# Substitutions in an antibody against ferrous iron transport protein A

The target, ferrous iron transport protein A from Eubacteriales: MELGLDAMAPGQRGRIATLVGSGPMARRLGDLGFVQGTGITCLYRSPAGDPTAYGIRGTVIALRKQDAARVRVRL

The starting antibody Fv: VH: QVQLQQSGPELVKPGVSVKISCKASGYDFGIHSMYWVKQRPGQGLEWIGWILPGLGLTKYNEKFKGKATLTADTSSSTASMQLSSLTSEDSAVYFCARNKNGGMAYWGQGTSVTVSS VL: DIVLTQSPASLAVSLGQRATISCRASESVSDDDDTNLNWYQQKPGQPPKLLIYRASYLASGIPARFSGSGSRTDFTLTINPVEADDVATYYCQQSDFSSVTFGSGTKLEIK

Numbering is sequential along each chain. Antibody residues are marked heavy or light, and unmarked residues are the target's. Every structure and binding effect here is computed, not measured.

The site centers on a target strand, T59 to A62, whose backbone hydrogen-bonds to heavy I31 and heavy S33. Heavy-chain leucines cover the largely nonpolar surface around V60, A53 and Y44, while the light chain meets L43, G58 and the positively charged R15 and R57. The starting antibody is the first incumbent, and substitutions carry forward only when a candidate replaces the incumbent.

1. Light R54D/F97W changes an arginine beside the like-charged R57 and a ring against T41, L43 and G55. This candidate may well bind less tightly than the incumbent, by prediction. The aspartate forms a salt bridge with R57, but the tryptophan keeps only L43, and heavy N101 loses its hydrogen bond to R57. These losses may outweigh the better charge match.

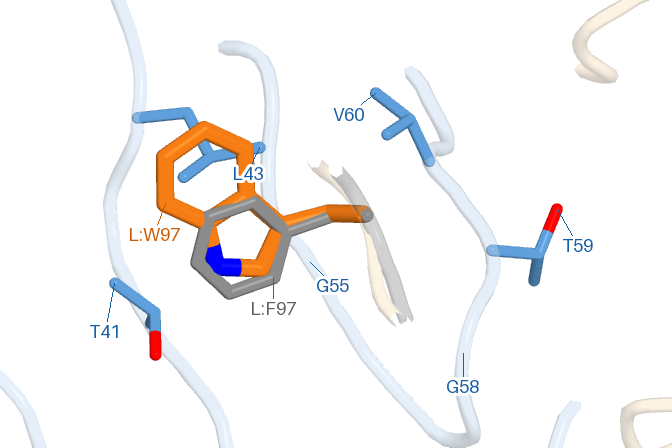
Light F97W near T41, L43 and G55, with the old side chain gray, the new one orange and target residues blue. Dashes in these pictures mark polar contacts in a single prediction; a bond that most other predictions lack is treated as absent in the text.

2. Heavy Y35M/light D34Q replaces a hydrogen-bond partner of T59 and an aspartate grazing G39 and R57. The modelled complex appears about as stable as the incumbent's. Both new residues only skim the target, suggesting that the tyrosine's bond is dispensable here.

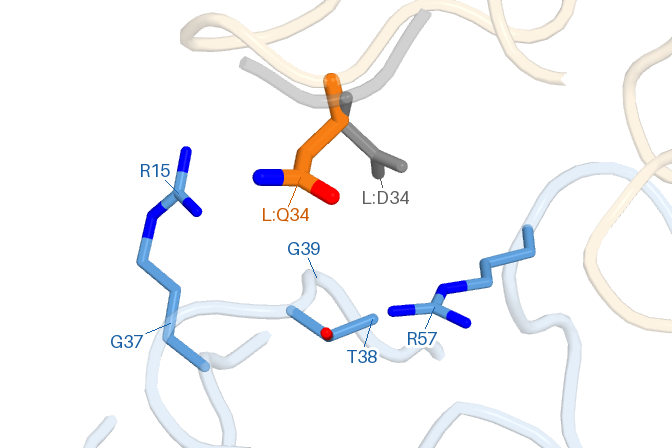
Light D34Q near R15, G39 and R57.

3. Heavy N101L/light F97Y alters an asparagine bonded to R57 and the ring over L43. This form is predicted to perform on a par with the incumbent. Leucine brushes R57 while tyrosine rests on L43 and V60, so the lost bond is probably minor or compensated.

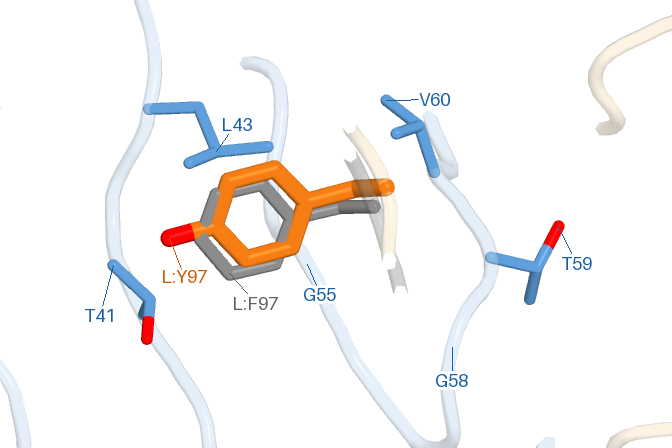
Light F97Y near T41, L43 and V60.

4. Heavy S33H/Y35F changes both hydrogen-bond partners of T59, the serine also bonding to V60. The candidate ranks below the incumbent for predicted binding. The pose shifts, phenylalanine makes no lasting contact, and heavy I31 loses its backbone bond to A62. Histidine may be too bulky this close to the strand.

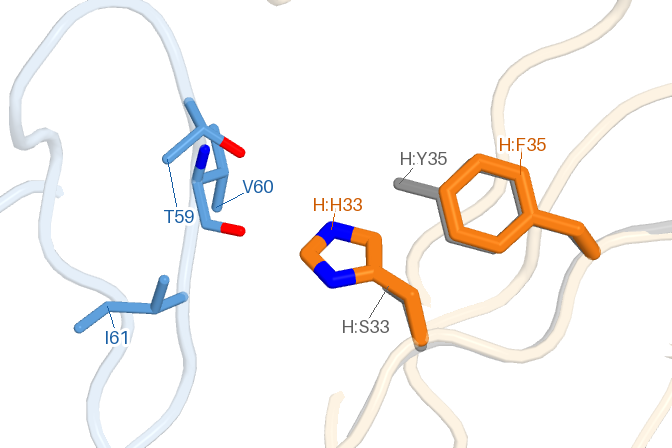
Heavy S33H/Y35F near T59, V60 and I61, with the old binder laid onto the new pose.

5. Heavy S33T/L52R alters that serine and a leucine touching A53, V60, I61 and A62. Introducing the pair sharply lowers predicted affinity. No reliable pose emerges, so contacts cannot explain the result, though a long charged side chain plausibly suits this nonpolar patch poorly.

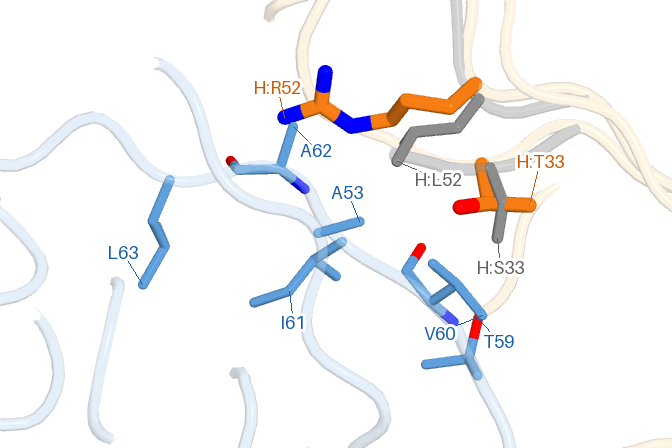
Heavy S33T/L52R near A53, T59, V60 and A62, with the variant laid onto the earlier pose.

6. Heavy L52E/light S95Q changes the same leucine and a serine bonded to the G58 backbone. Predicted engagement wanes. Glutamine preserves that bond, whereas glutamate holds V60 and A62 but gives up A53 and I61. Burying a charge is a likely cost.

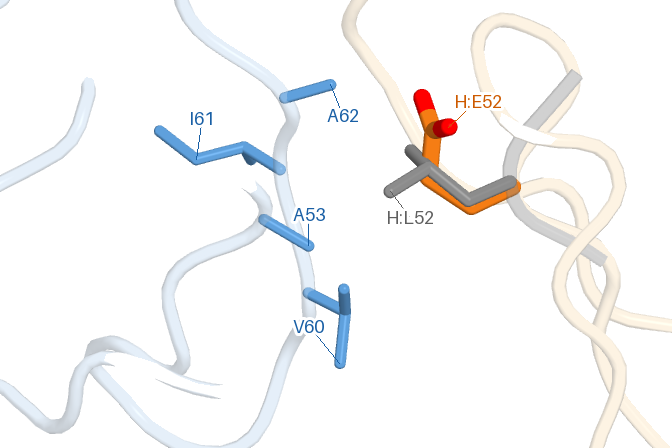
Heavy L52E near A53, V60, I61 and A62.

7. Light D96Y/F97S replaces an aspartate grazing G58 and the ring over L43. By prediction, this candidate may well bind less tightly than the incumbent. Neither new residue holds the target, and light N36 slips from R57. Lost packing or a changed loop shape could be responsible.

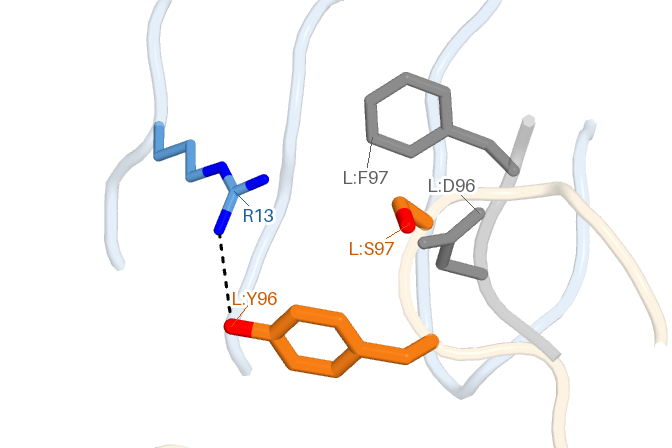
Light D96Y/F97S with R13, the old binder laid onto the new pose.

8. Heavy L52Y/light D96N alters the leucine over the central strand and the aspartate near G58. The modelled complex appears far less stable than the incumbent's. Tyrosine bonds to the A62 backbone, but heavy I31 and heavy S33 lose their backbone pairing with the strand. The larger ring may pry them away.

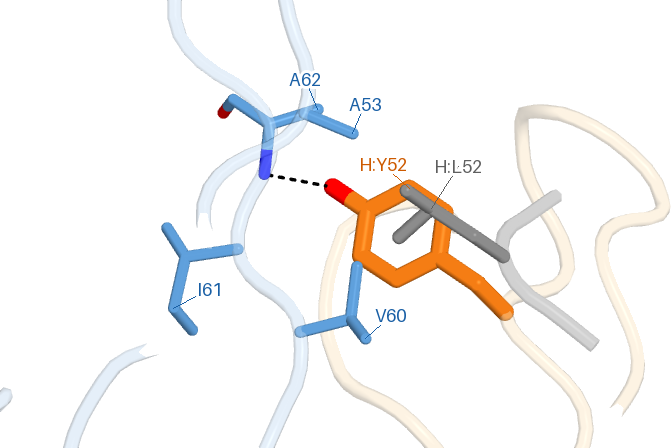
Heavy L52Y near A53, V60, I61 and A62.

9. Heavy S33A/light F97S changes the serine bonded to T59 and V60 and the ring over L43. This form is expected to perform about as well as the incumbent. Alanine keeps the backbone bond to V60, and light S97 reaches L43. Small size seems to matter more than a hydroxyl at heavy 33.

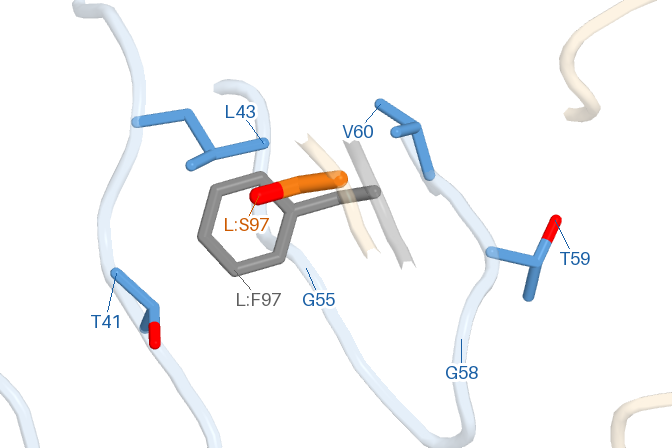
Light F97S near T41, L43 and G55.

10. Heavy L57F/light F97M replaces a leucine against Y44 and the ring against T41, L43 and G55. The candidate ranks lower than the incumbent for predicted binding. The new side chains add A53 and V60 respectively, but hydrogen bonds to T59, R15 and G58 disappear elsewhere. Extra packing may come at the expense of polar alignment.

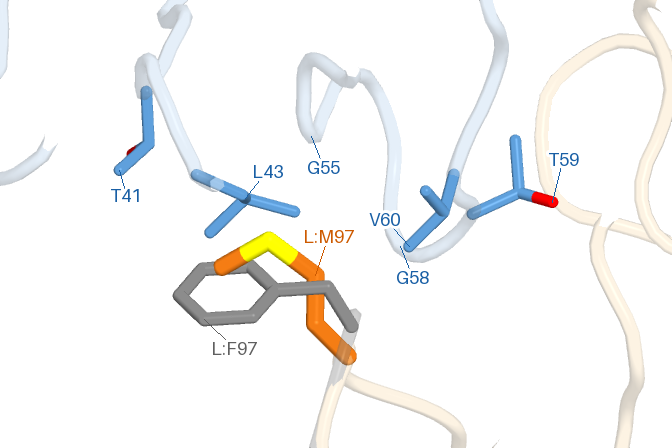
Light F97M near T41, L43, G55 and V60.

11. Heavy S33R/light D31S alters the serine beside the strand and an aspartate whose backbone bonds to R15. Introducing both greatly lowers predicted affinity. Arginine touches V60 without the former hydrogen bonds, light S31 disengages, and heavy Y35 and heavy W50 lose their holds on the strand. Crowding is again a likely cause.

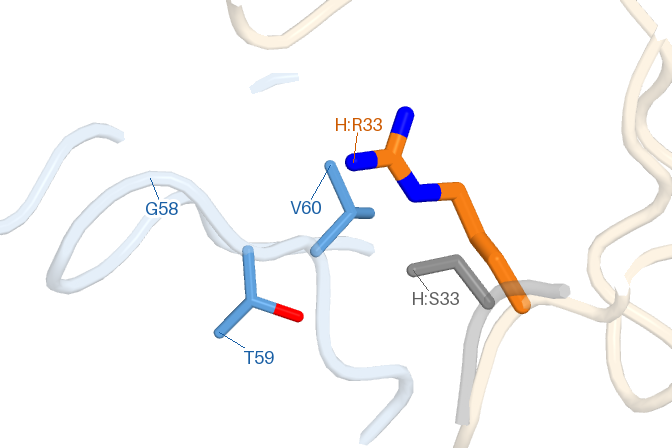
Heavy S33R near G58, T59 and V60.

12. Light D32G/N36V changes a salt-bridge partner of R15 and an asparagine against R57 and G58. Predicted engagement stays about the same. Glycine gives up the bridge and valine retains R57, while light D34 forms a possibly compensating bridge to R13.

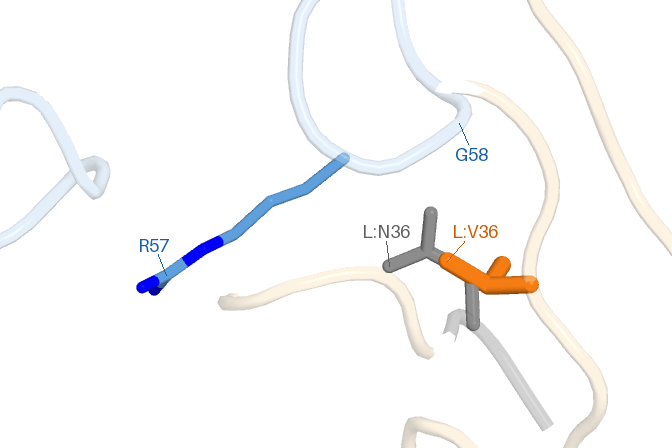
Light N36V near R57 and G58.

13. Light D32G/F97S replaces the aspartate paired with R15 and the ring over L43. This candidate may well bind more tightly, by prediction, and becomes the incumbent. Glycine only brushes R15, serine keeps L43, and heavy S33 loses its bond to T59, so the contacts do not explain the gain. Neither substitution brought a gain in its earlier pairings, which suggests that context matters.

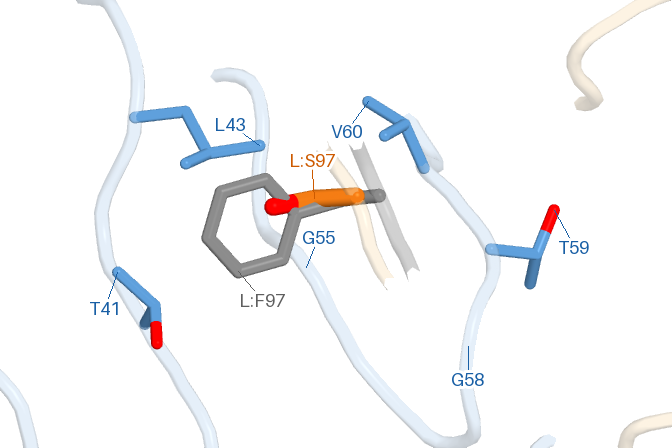
Light F97S near T41, L43 and G55.

14. Heavy D28S/light D96W changes aspartates grazing R28 and G58 respectively. The modelled complex appears far less stable than the incumbent's. Neither replacement settles on the target, light N36 leaves R57, and light S97 leaves L43. Every candidate altering light D96 has fared worse, hinting that it supports its loop, although it has never been changed alone.

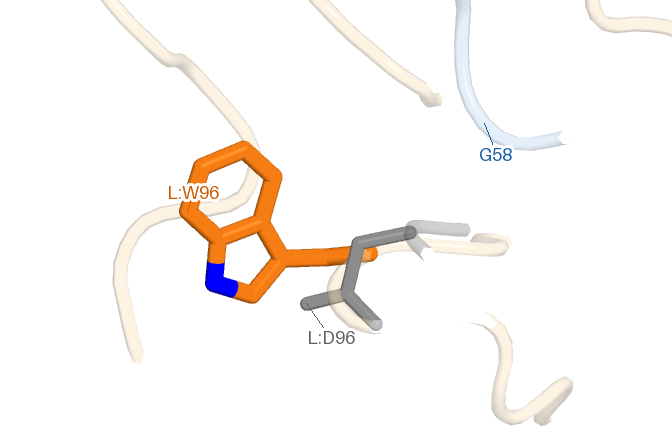
Light D96W with G58.

15. Light N36L/S98Y alters the asparagine against R57 and G58 and a serine with no lasting contact. This form is predicted to perform better and becomes the incumbent. Leucine keeps both contacts, while tyrosine spreads across L43, G55 and G58 to V60. Light D33 now bridges to R15, and light D34 switches from R15 to R57. Either added packing or rearranged charge pairs could contribute.

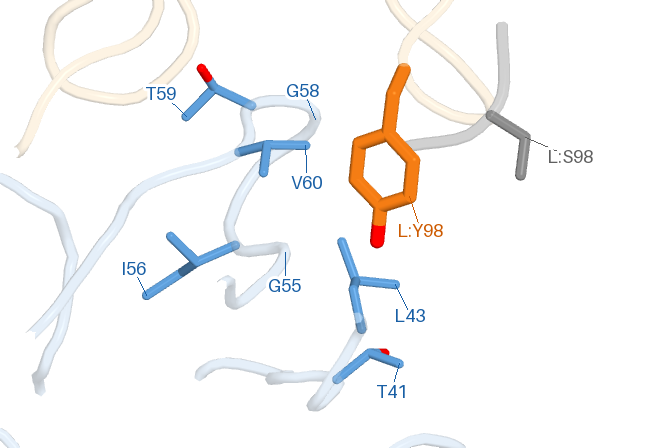
Light S98Y near L43, G55, G58, T59 and V60.

16. Light S30I/Y98S replaces a serine lying off the target and reverts the tyrosine spanning L43 and V60. The candidate ranks higher for predicted binding and becomes the incumbent. Neither new residue makes steady contact, but light D33 gains a backbone bond to G37 and heavy I31 settles against A62. The benefit seems indirect, perhaps through loop shape, and the tyrosine appears unnecessary here.

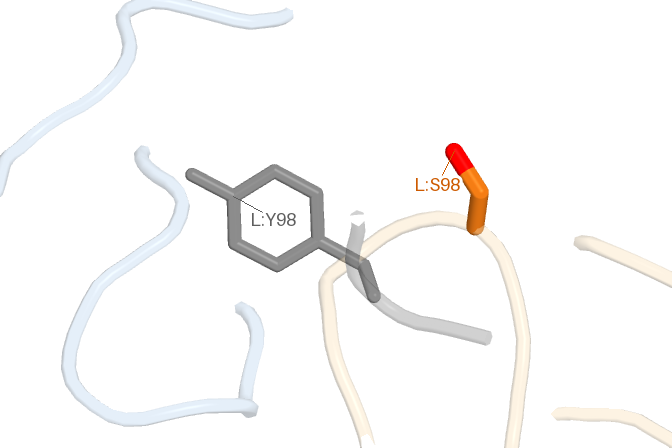
Light Y98S, with the old binder laid onto the new pose and no target residue close enough to draw.

17. Heavy L55M/light L36N changes a leucine against Y44, S46, P51 and A53 and reverts the leucine against R57. Introducing the pair lowers predicted affinity. Methionine adds T52 and A62, and asparagine still meets R57, so the contacts offer no clear explanation. Methionine's flexibility or asparagine's polarity might carry a cost.

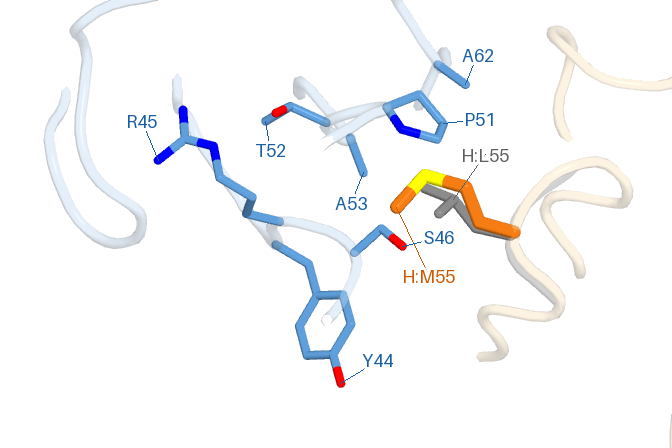
Heavy L55M near Y44, S46, P51, T52, A53 and A62.

The best design overall is candidate 16, carrying light S30I/D32G/N36L/F97S and an unchanged heavy chain. Its interface is confidently modelled, and its predicted binding is far better than the starting antibody's.

Its sequence: VH: QVQLQQSGPELVKPGVSVKISCKASGYDFGIHSMYWVKQRPGQGLEWIGWILPGLGLTKYNEKFKGKATLTADTSSSTASMQLSSLTSEDSAVYFCARNKNGGMAYWGQGTSVTVSS VL: DIVLTQSPASLAVSLGQRATISCRASESVIDGDDTLLNWYQQKPGQPPKLLIYRASYLASGIPARFSGSGSRTDFTLTINPVEADDVATYYCQQSDSSSVTFGSGTKLEIK

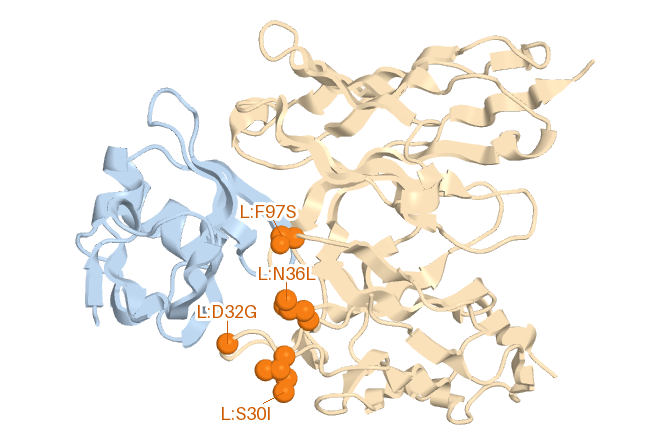
The final complex, with the target pale blue, the binder pale orange and side chains that differ from the start as orange spheres.

Against this target, the predictions favor preserving the backbone pairing of heavy 31 and heavy 33 with A62 and V60. That goes with a small residue at heavy 33, serine or alanine, and leucine at heavy 52. Heavy W50, L55 and L57 complete the nonpolar cover over V60, A53 and Y44.

On the light chain, they favor aspartates at 31, 33 and 34 facing the target's R13, R15 and R57, alongside isoleucine at light 30, glycine at light 32 and leucine at light 36. Serine suffices at light 95, 97 and 98, with light D96 retained.

They disfavor bulk at heavy 33, charge or a large ring at heavy 52, and added packing that displaces hydrogen bonds. Because every candidate carries paired substitutions, these preferences for single positions remain inferences.